Designing a minibinder against glutathione S-transferase

The target is glutathione S-transferase from Actinomycetes, possibly a single domain of it.

Target sequence: MPAPLIWHITELSAWEAAVRAGSYTRATRGRALSEVGYIHACWPEQVSMVAKRVYPDRPADLVILEIDVARVEAAGVAVDIEADDDGAGRGYPHIKGPLPVTAVLRLRRTKWIGREFVVVA

Starting binder sequence: MEEEFKNLIESAAMLSPEAGMKLLKLKVPYIIKSEEDEKLFLRLLKKESKKAEKEFKKFIKELKK

A model of the two together, with the target as the first chain:
Amino acid sequence: MPAPLIWHITELSAWEAAVRAGSYTRATRGRALSEVGYIHACWPEQVSMVAKRVYPDRPADLVILEIDVARVEAAGVAVDIEADDDGAGRGYPHIKGPLPVTAVLRLRRTKWIGREFVVVA
Amino acid sequence: MEEEFKNLIESAAMLSPEAGMKLLKLKVPYIIKSEEDEKLFLRLLKKESKKAEKEFKKFIKELKK
Repeated sequence: MPAPLIWHITELSAWEAAVRAGSYTRATRGRALSEVGYIHACWPEQVSMVAKRVYPDRPADLVILEIDVARVEAAGVAVDIEADDDGAGRGYPHIKGPLPVTAVLRLRRTKWIGREFVVVA
Repeated sequence: MEEEFKNLIESAAMLSPEAGMKLLKLKVPYIIKSEEDEKLFLRLLKKESKKAEKEFKKFIKELKK
């Protein structure tokens, strides 16, 4: 069975730079893959909580990278699931190397409605 | 399939023209497998281009108020 899709919130400008380079190497807001050792991802149902935690200033330019785990692994990059604080829930996916642009199936548009992070498309 | 093509075109349209074209060049070999795929993709791409032109014309008309 194909692996489920995982999501990564980023700034549109960061994705644009990754397209030019051919791979995405930001771990999370303000931190490079080389600093952290992996790229933070989440399951779709976790995205609102992650957005509020990482982007509390609610910037307007956020997009979601919708990532095919199988394509990431085919490129030689492991995806590990790390337990959250309590060990409850599905944990959080960690992409253990550069994310190939071709592993991103699509972008999803987002917006903030008040304090709520909304996936538009 | 048509949905995958639409998703790629929409994602590319969110970027600058240069970056959008680079994204298309990177992804097209993975999704276009036949002459039929090629024809469908080009038709959808042309439709998106016409939509963008219409939106720009509408915007310019608003600026002239």

All structures and outcomes here are computed predictions of the binding interface, not measurements.

What happens with A19V and K27N? In the binder's second helix, Ala19 rests against target Glu16 and Arg20, while Lys27 hydrogen-bonds to the backbone of target Val104 near the positively charged Arg71. Predicted affinity rises sharply, and this variant becomes the working design. The binder's new Val19 keeps alanine's partners and also reaches the target's Val19, and Asn27 settles against target Thr102. Fuller nonpolar packing and relief of charge repulsion could both contribute, apparently outweighing the side-chain hydrogen bonds that binder Ser16 loses.

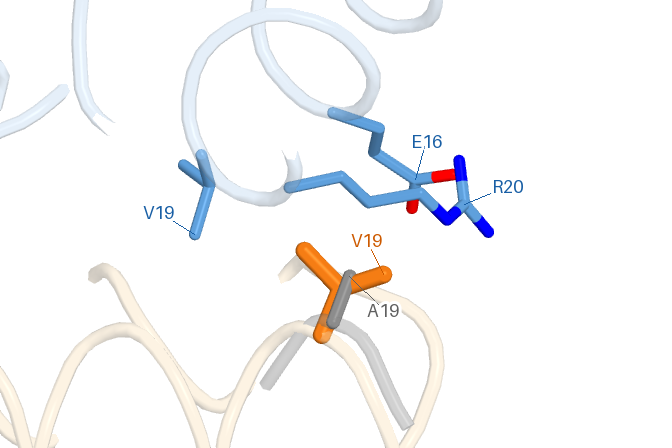
A19V beside target Glu16, Val19 and Arg20, with the old side chain gray, the new one orange and target residues blue. Here and below, any dashes link polar atoms that lie close in one sampled model; a bond that most other predictions lack is treated as absent in the text.

How do S11R and K22Y fare? Binder Ser11, in the first helix, touches target Leu107 and hydrogen-bonds to its backbone. Binder Lys22 lies across target Val19 and Arg20, bonding to the latter's backbone. The variant ranks far worse and is dropped. It has no reliable docked position, so its contacts are unknown. Arginine may be too big for serine's place and be repelled by nearby target arginines, though the tyrosine could also be responsible.

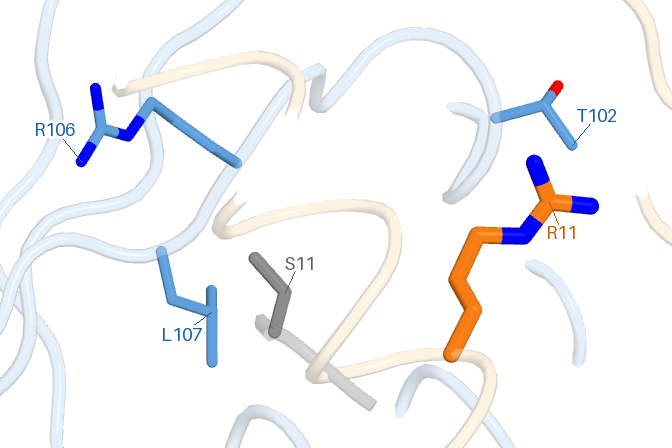
S11R, laid onto the earlier design's pose, with target Thr102, Arg106 and Leu107.

What about M14F with L15Q? Binder Met14, at the end of the first helix, contacts target Leu107 and Arg109, and Leu15 in the following loop contacts target Trp15 and Glu16. The pair is predicted to impair binding severely and is not kept. Phe14 leaves Leu107 for target Leu12 and Val63 while retaining Arg109. Gln15 hydrogen-bonds to Trp15 and touches Leu107. A rigid ring may fit poorly here, or a polar amide may be a weak substitute for leucine against tryptophan.

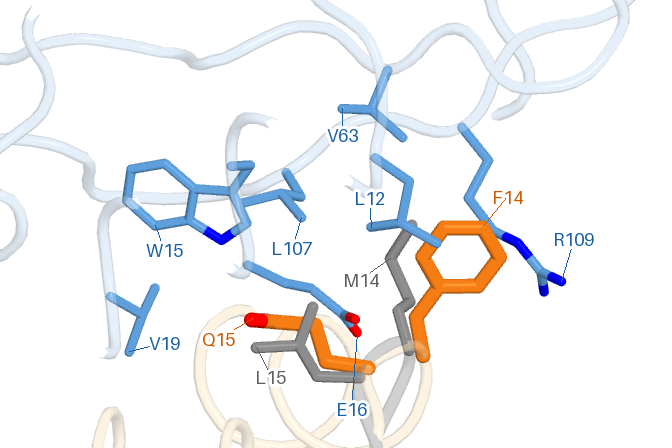
M14F and L15Q among target Leu12, Trp15, Val63, Leu107 and Arg109.

Do L15M and V19T make a difference? Binder Leu15 sits against target Trp15 and Glu16, and binder Val19 against target Glu16, Val19 and Arg20. The ranking is about the same, so the working design stands. Met15 keeps leucine's partners and adds target Val19, while Thr19 lets go of Arg20. Methionine stays nonpolar and threonine preserves valine's branched shape, which probably explains the tolerance.

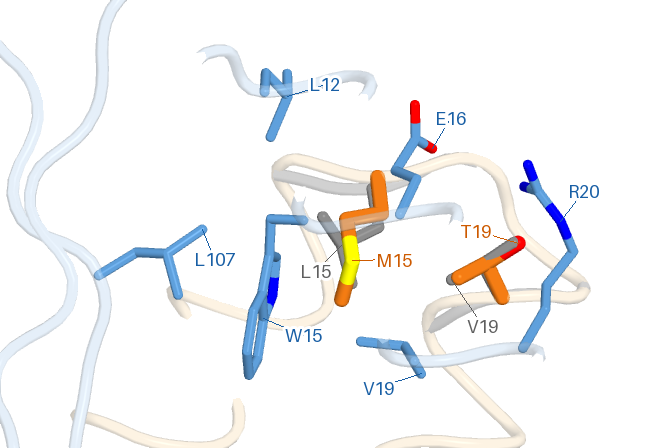
L15M and V19T with target Trp15, Glu16, Val19 and Arg20.

What follows from E4A and L23T? Glu4, early in the binder's first helix, forms a salt bridge with target Arg71, and Leu23 in its second helix leans on target Val19. Predicted affinity hardly moves, and neither edit is adopted. Ala4 has no lasting contact, Thr23 only grazes Val19, and binder Tyr30 now meets Arg71. The salt bridge seems dispensable, although the tyrosine contact may compensate.

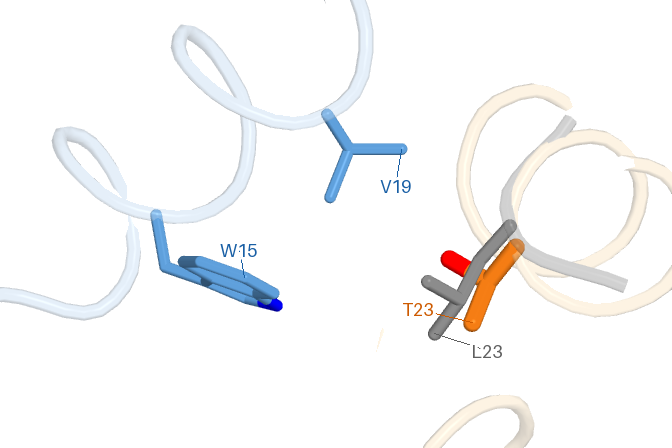
L23T near target Trp15 and Val19.

How does the binder respond to L8M and L26N? Both of its leucines make only glancing contact, Leu8 with target Leu105 and Leu26 with target Val19, Val101 and Thr102. This variant ranks worse and is set aside. The replacements remain at the fringe. Elsewhere, binder Asn7 and Ser16 gain hydrogen bonds, but Leu15 leaves target Glu16 and Lys22 loses its bond to the target Arg20 backbone. Asparagine may be ill-suited beside the target's valines, and it also favors a helix less than leucine does.

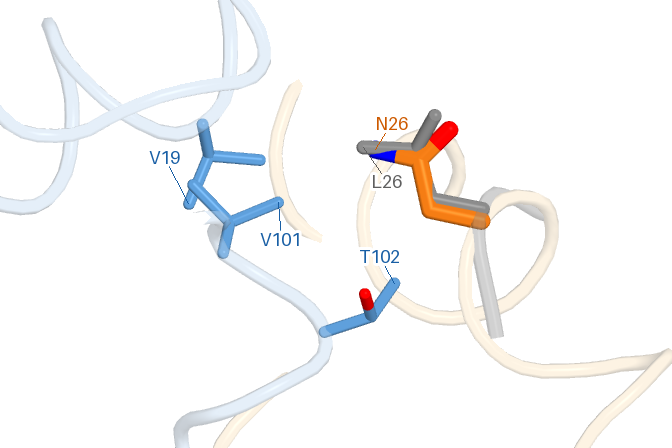
L26N facing target Val19, Val101 and Thr102.

Where do M14I and L26Q lead? Binder Met14 lies on target Leu107 and Arg109, and binder Leu26 skims target Val19, Val101 and Thr102. Predicted affinity falls, so the working design is retained. Ile14 keeps methionine's partners and adds target Leu12, and Gln26 hydrogen-bonds to the target Val19 backbone. The same Leu15 and Lys22 contacts disappear again. An amide at position 26 is once more a suspect, though isoleucine's branching could also matter.

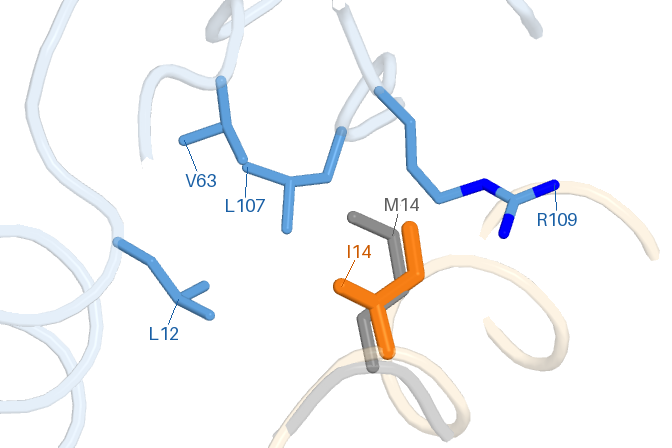
M14I with target Leu12, Val63, Leu107 and Arg109.

And if L26Q is paired with N7D? Binder Asn7, in the first helix, rests on target Arg106, while Leu26 has its light contacts around target Val101. These edits are predicted to impair binding and are discarded. Asp7 forms a salt bridge with Arg106 and Gln26 again bonds to the target Val19 backbone, while binder Lys22 loses its backbone bond. New polar contacts need not repay the cost of shedding water. An amide at position 26 is common to these three setbacks, making it the likeliest cause, although it is never tested alone.

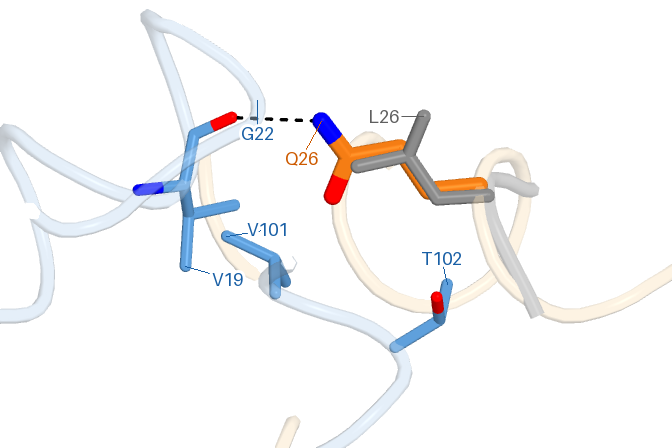
L26Q near target Val19, Gly22, Val101 and Thr102.

What comes of K22M and L26A? Binder Lys22 spans target Val19 and Arg20 and bonds to the Arg20 backbone, and Leu26 lies a helical turn further on, just touching the target. The variant ranks about level and is not carried forward. Met22 contacts only Arg20, and Ala26 just brushes target Thr102. Losing the lysine's bond therefore seems insufficient to explain the earlier setbacks, and polarity appears to matter more than size at position 26.

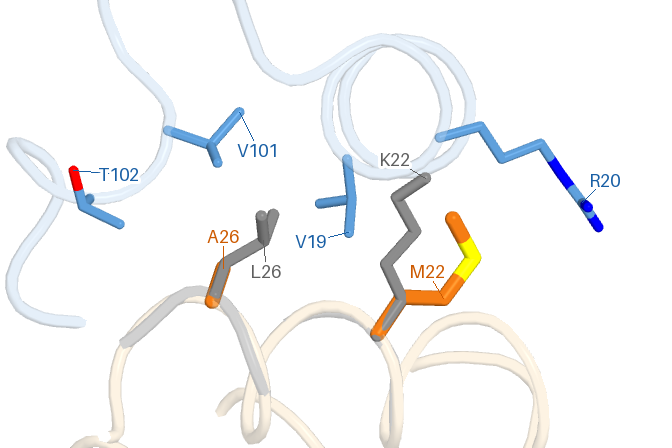
K22M and L26A with target Val19, Arg20, Val101 and Thr102.

What is the effect of S49D and I60L? Ser49 is in a binder loop and Ile60 in its fourth helix, and neither makes sustained contact with the target. The variant ranks far better and becomes the working design. The new residues also stay clear of the target. At the interface, binder Tyr30 gains contact with target Arg71 as Glu4 loses its salt bridge there. These contacts do not explain so large a gain, which might reflect a steadier binder fold.

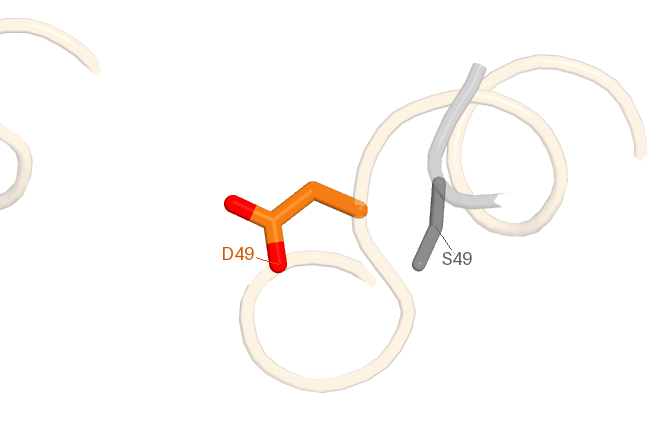
S49D, with no target residue close enough to be drawn.

How do Y30F and L60I compare? Binder Tyr30, in the second helix, lies against target Arg71 and Thr102, while L60I restores the original residue at a position away from the target. Predicted affinity is essentially unchanged, and the working design stays. Phe30 keeps both partners, suggesting that the ring matters more than the hydroxyl. Tolerance of Ile60 hints that Asp49 supplied the preceding gain, but the accompanying edit leaves this uncertain.

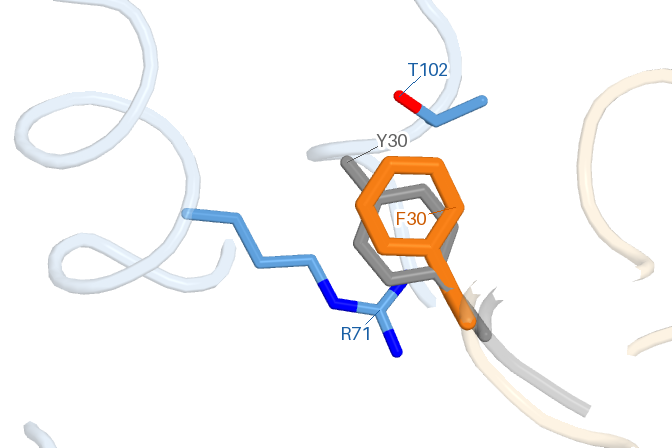
Y30F against target Arg71 and Thr102.

What do L15Y and N27S bring? Binder Leu15 contacts target Trp15 and Glu16, and binder Asn27 contacts target Thr102. Predicted affinity falls steeply, and the variant is rejected. No dependable binding pose emerges, so any explanation is tentative. Tyrosine may be too bulky for the space beside Trp15, but an effect of the serine cannot be excluded.

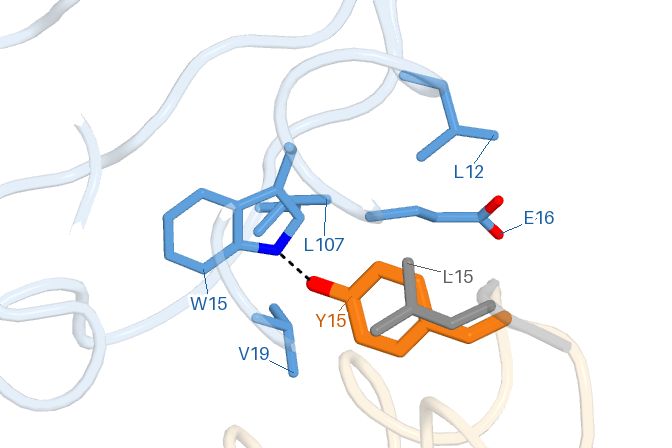
L15Y with target Leu12, Trp15, Glu16, Val19 and Leu107.

Does anything shift with N7Q and S16T? Binder Asn7 touches target Arg106. In the working design's current model, loop residue Ser16 hydrogen-bonds to target Glu16 through both its backbone and its side chain. The ranking holds about steady, and the edits are left behind. Gln7 still touches Arg106, and Thr16 keeps only the backbone bond. The side-chain bond, which comes and goes between models, probably contributes little.

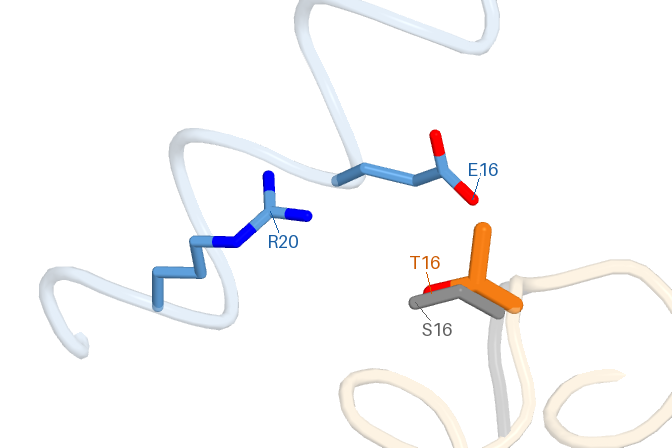
S16T beside target Glu16 and Arg20.

What happens when M14E joins L15V? Binder Met14 covers target Leu107 and Arg109, and its neighbor Leu15 meets target Trp15 and Glu16. Binding is predicted to stay about the same, so the working design is unaltered. Glu14 preserves methionine's contacts and adds a salt bridge to Arg109. Val15 keeps only Glu16, while binder Leu23 now reaches Trp15. The added contacts may offset the smaller side chain, or each edit may simply be neutral.

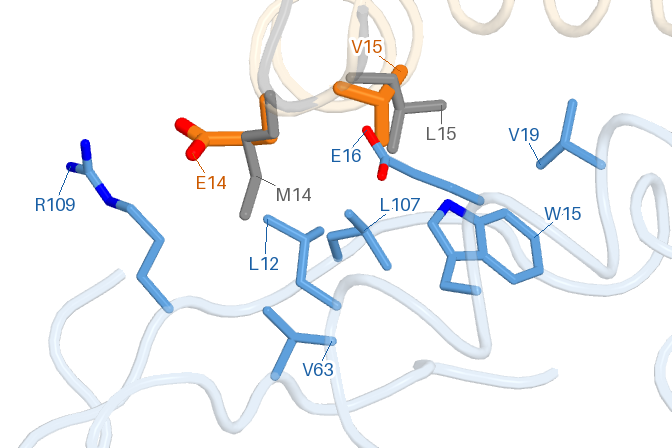
M14E and L15V with target Trp15, Glu16, Leu107 and Arg109.

How do V28A and E53Y turn out? Val28 in the binder's second helix and Glu53 in its fourth have no persistent target contacts. The pair is predicted to improve binding, and the variant becomes the working design. Neither Ala28 nor Tyr53 engages the target, so the contacts offer no explanation. Alanine favors helices more than valine does, making an effect on the binder's own structure possible.

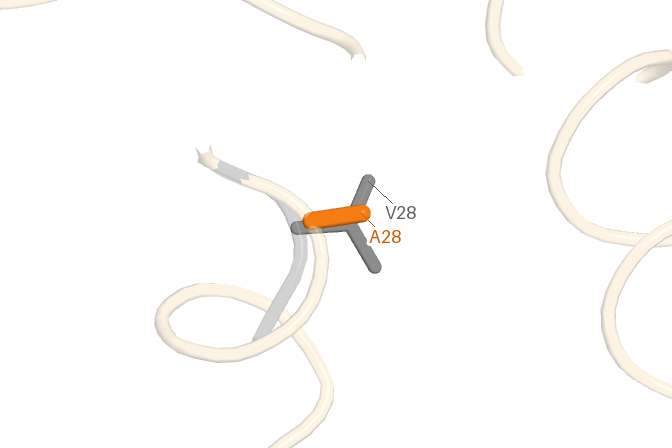
V28A, with no target residue near enough to be shown.

What about L15M together with L23I? Binder Leu15 rests on target Trp15 and Glu16, and binder Leu23 on target Val19. The variant ranks much like the working design and is not adopted. Met15 adds target Leu107 to leucine's partners, and Ile23 adds target Val101. These similar nonpolar side chains seem to do the same job despite their wider reach.

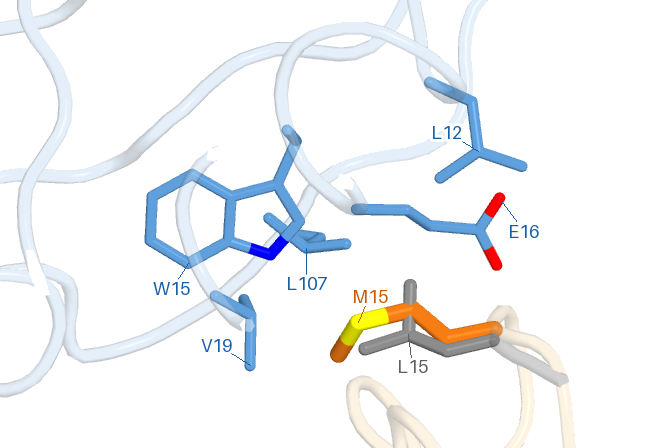
L15M with target Trp15, Glu16, Val19 and Leu107.

What results from L23F and L26V? Binder Leu23 contacts target Val19, while Leu26 only skirts target Val19, Val101 and Thr102. Predicted affinity is about level, and the working design remains. Phe23 extends to target Trp15, Val26 rests on Thr102, and binder Lys22 loses its backbone hydrogen bond. Position 23 apparently has room for a ring, and position 26 again accepts a nonpolar replacement.

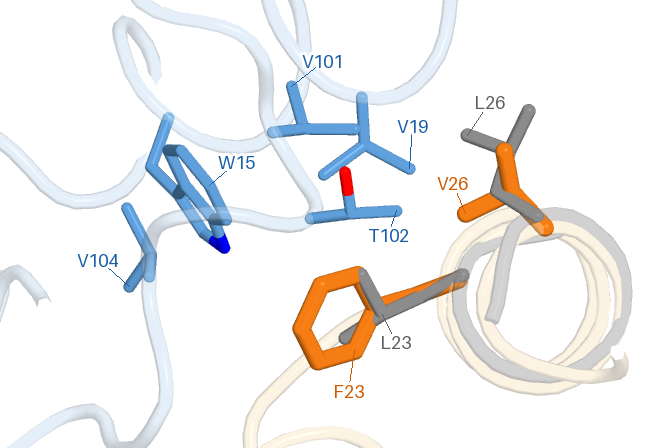
L23F and L26V with target Trp15, Val19, Val101 and Thr102.

The best design overall carries A19V, K27N, V28A, S49D, E53Y and I60L. It ranks far better than the start, and its interface is predicted with confidence.

Final binder sequence: MEEEFKNLIESAAMLSPEVGMKLLKLNAPYIIKSEEDEKLFLRLLKKEDKKAYKEFKKFLKELKK

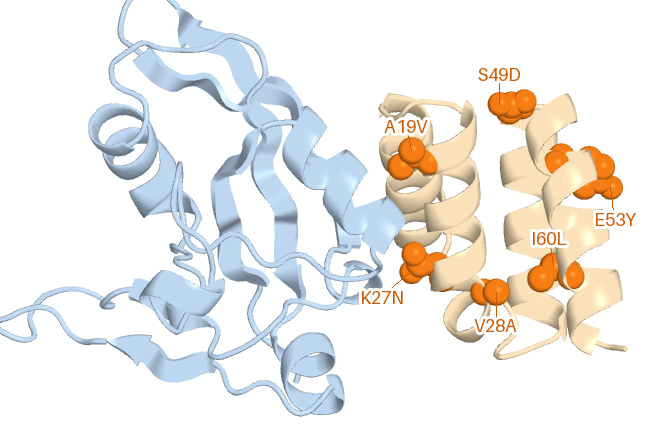
The final complex, with the target pale blue, the binder pale orange and side chains that differ from the start as orange spheres.

The predictions favor a binder that covers the target's helical patch at Trp15, Glu16, Val19 and Arg20. This suits a nonpolar, nonaromatic side chain at binder position 15, a backbone hydrogen bond from position 16, and a small branched residue such as valine at 19. Lysine or methionine serves at 22, and 23 accepts varied sizes. Along the target's strand, the favored arrangement has Asn or Gln at binder position 7 against Arg106, serine at 11 bonding to the Leu107 backbone, and Met or Glu at 14 across Leu107 and Arg109. Near target Arg71 and Thr102, it has an aromatic ring at 30 and neutral asparagine in place of lysine at 27.

The predictions argue against amides at binder position 26 and, less certainly, against arginine at 11, aromatic rings at 14, 15 or 22, and glutamine at 15. Since all edits come in pairs, these individual preferences are inferences. Added salt bridges bring no evident gain, whereas edits away from the interface can improve predicted binding substantially.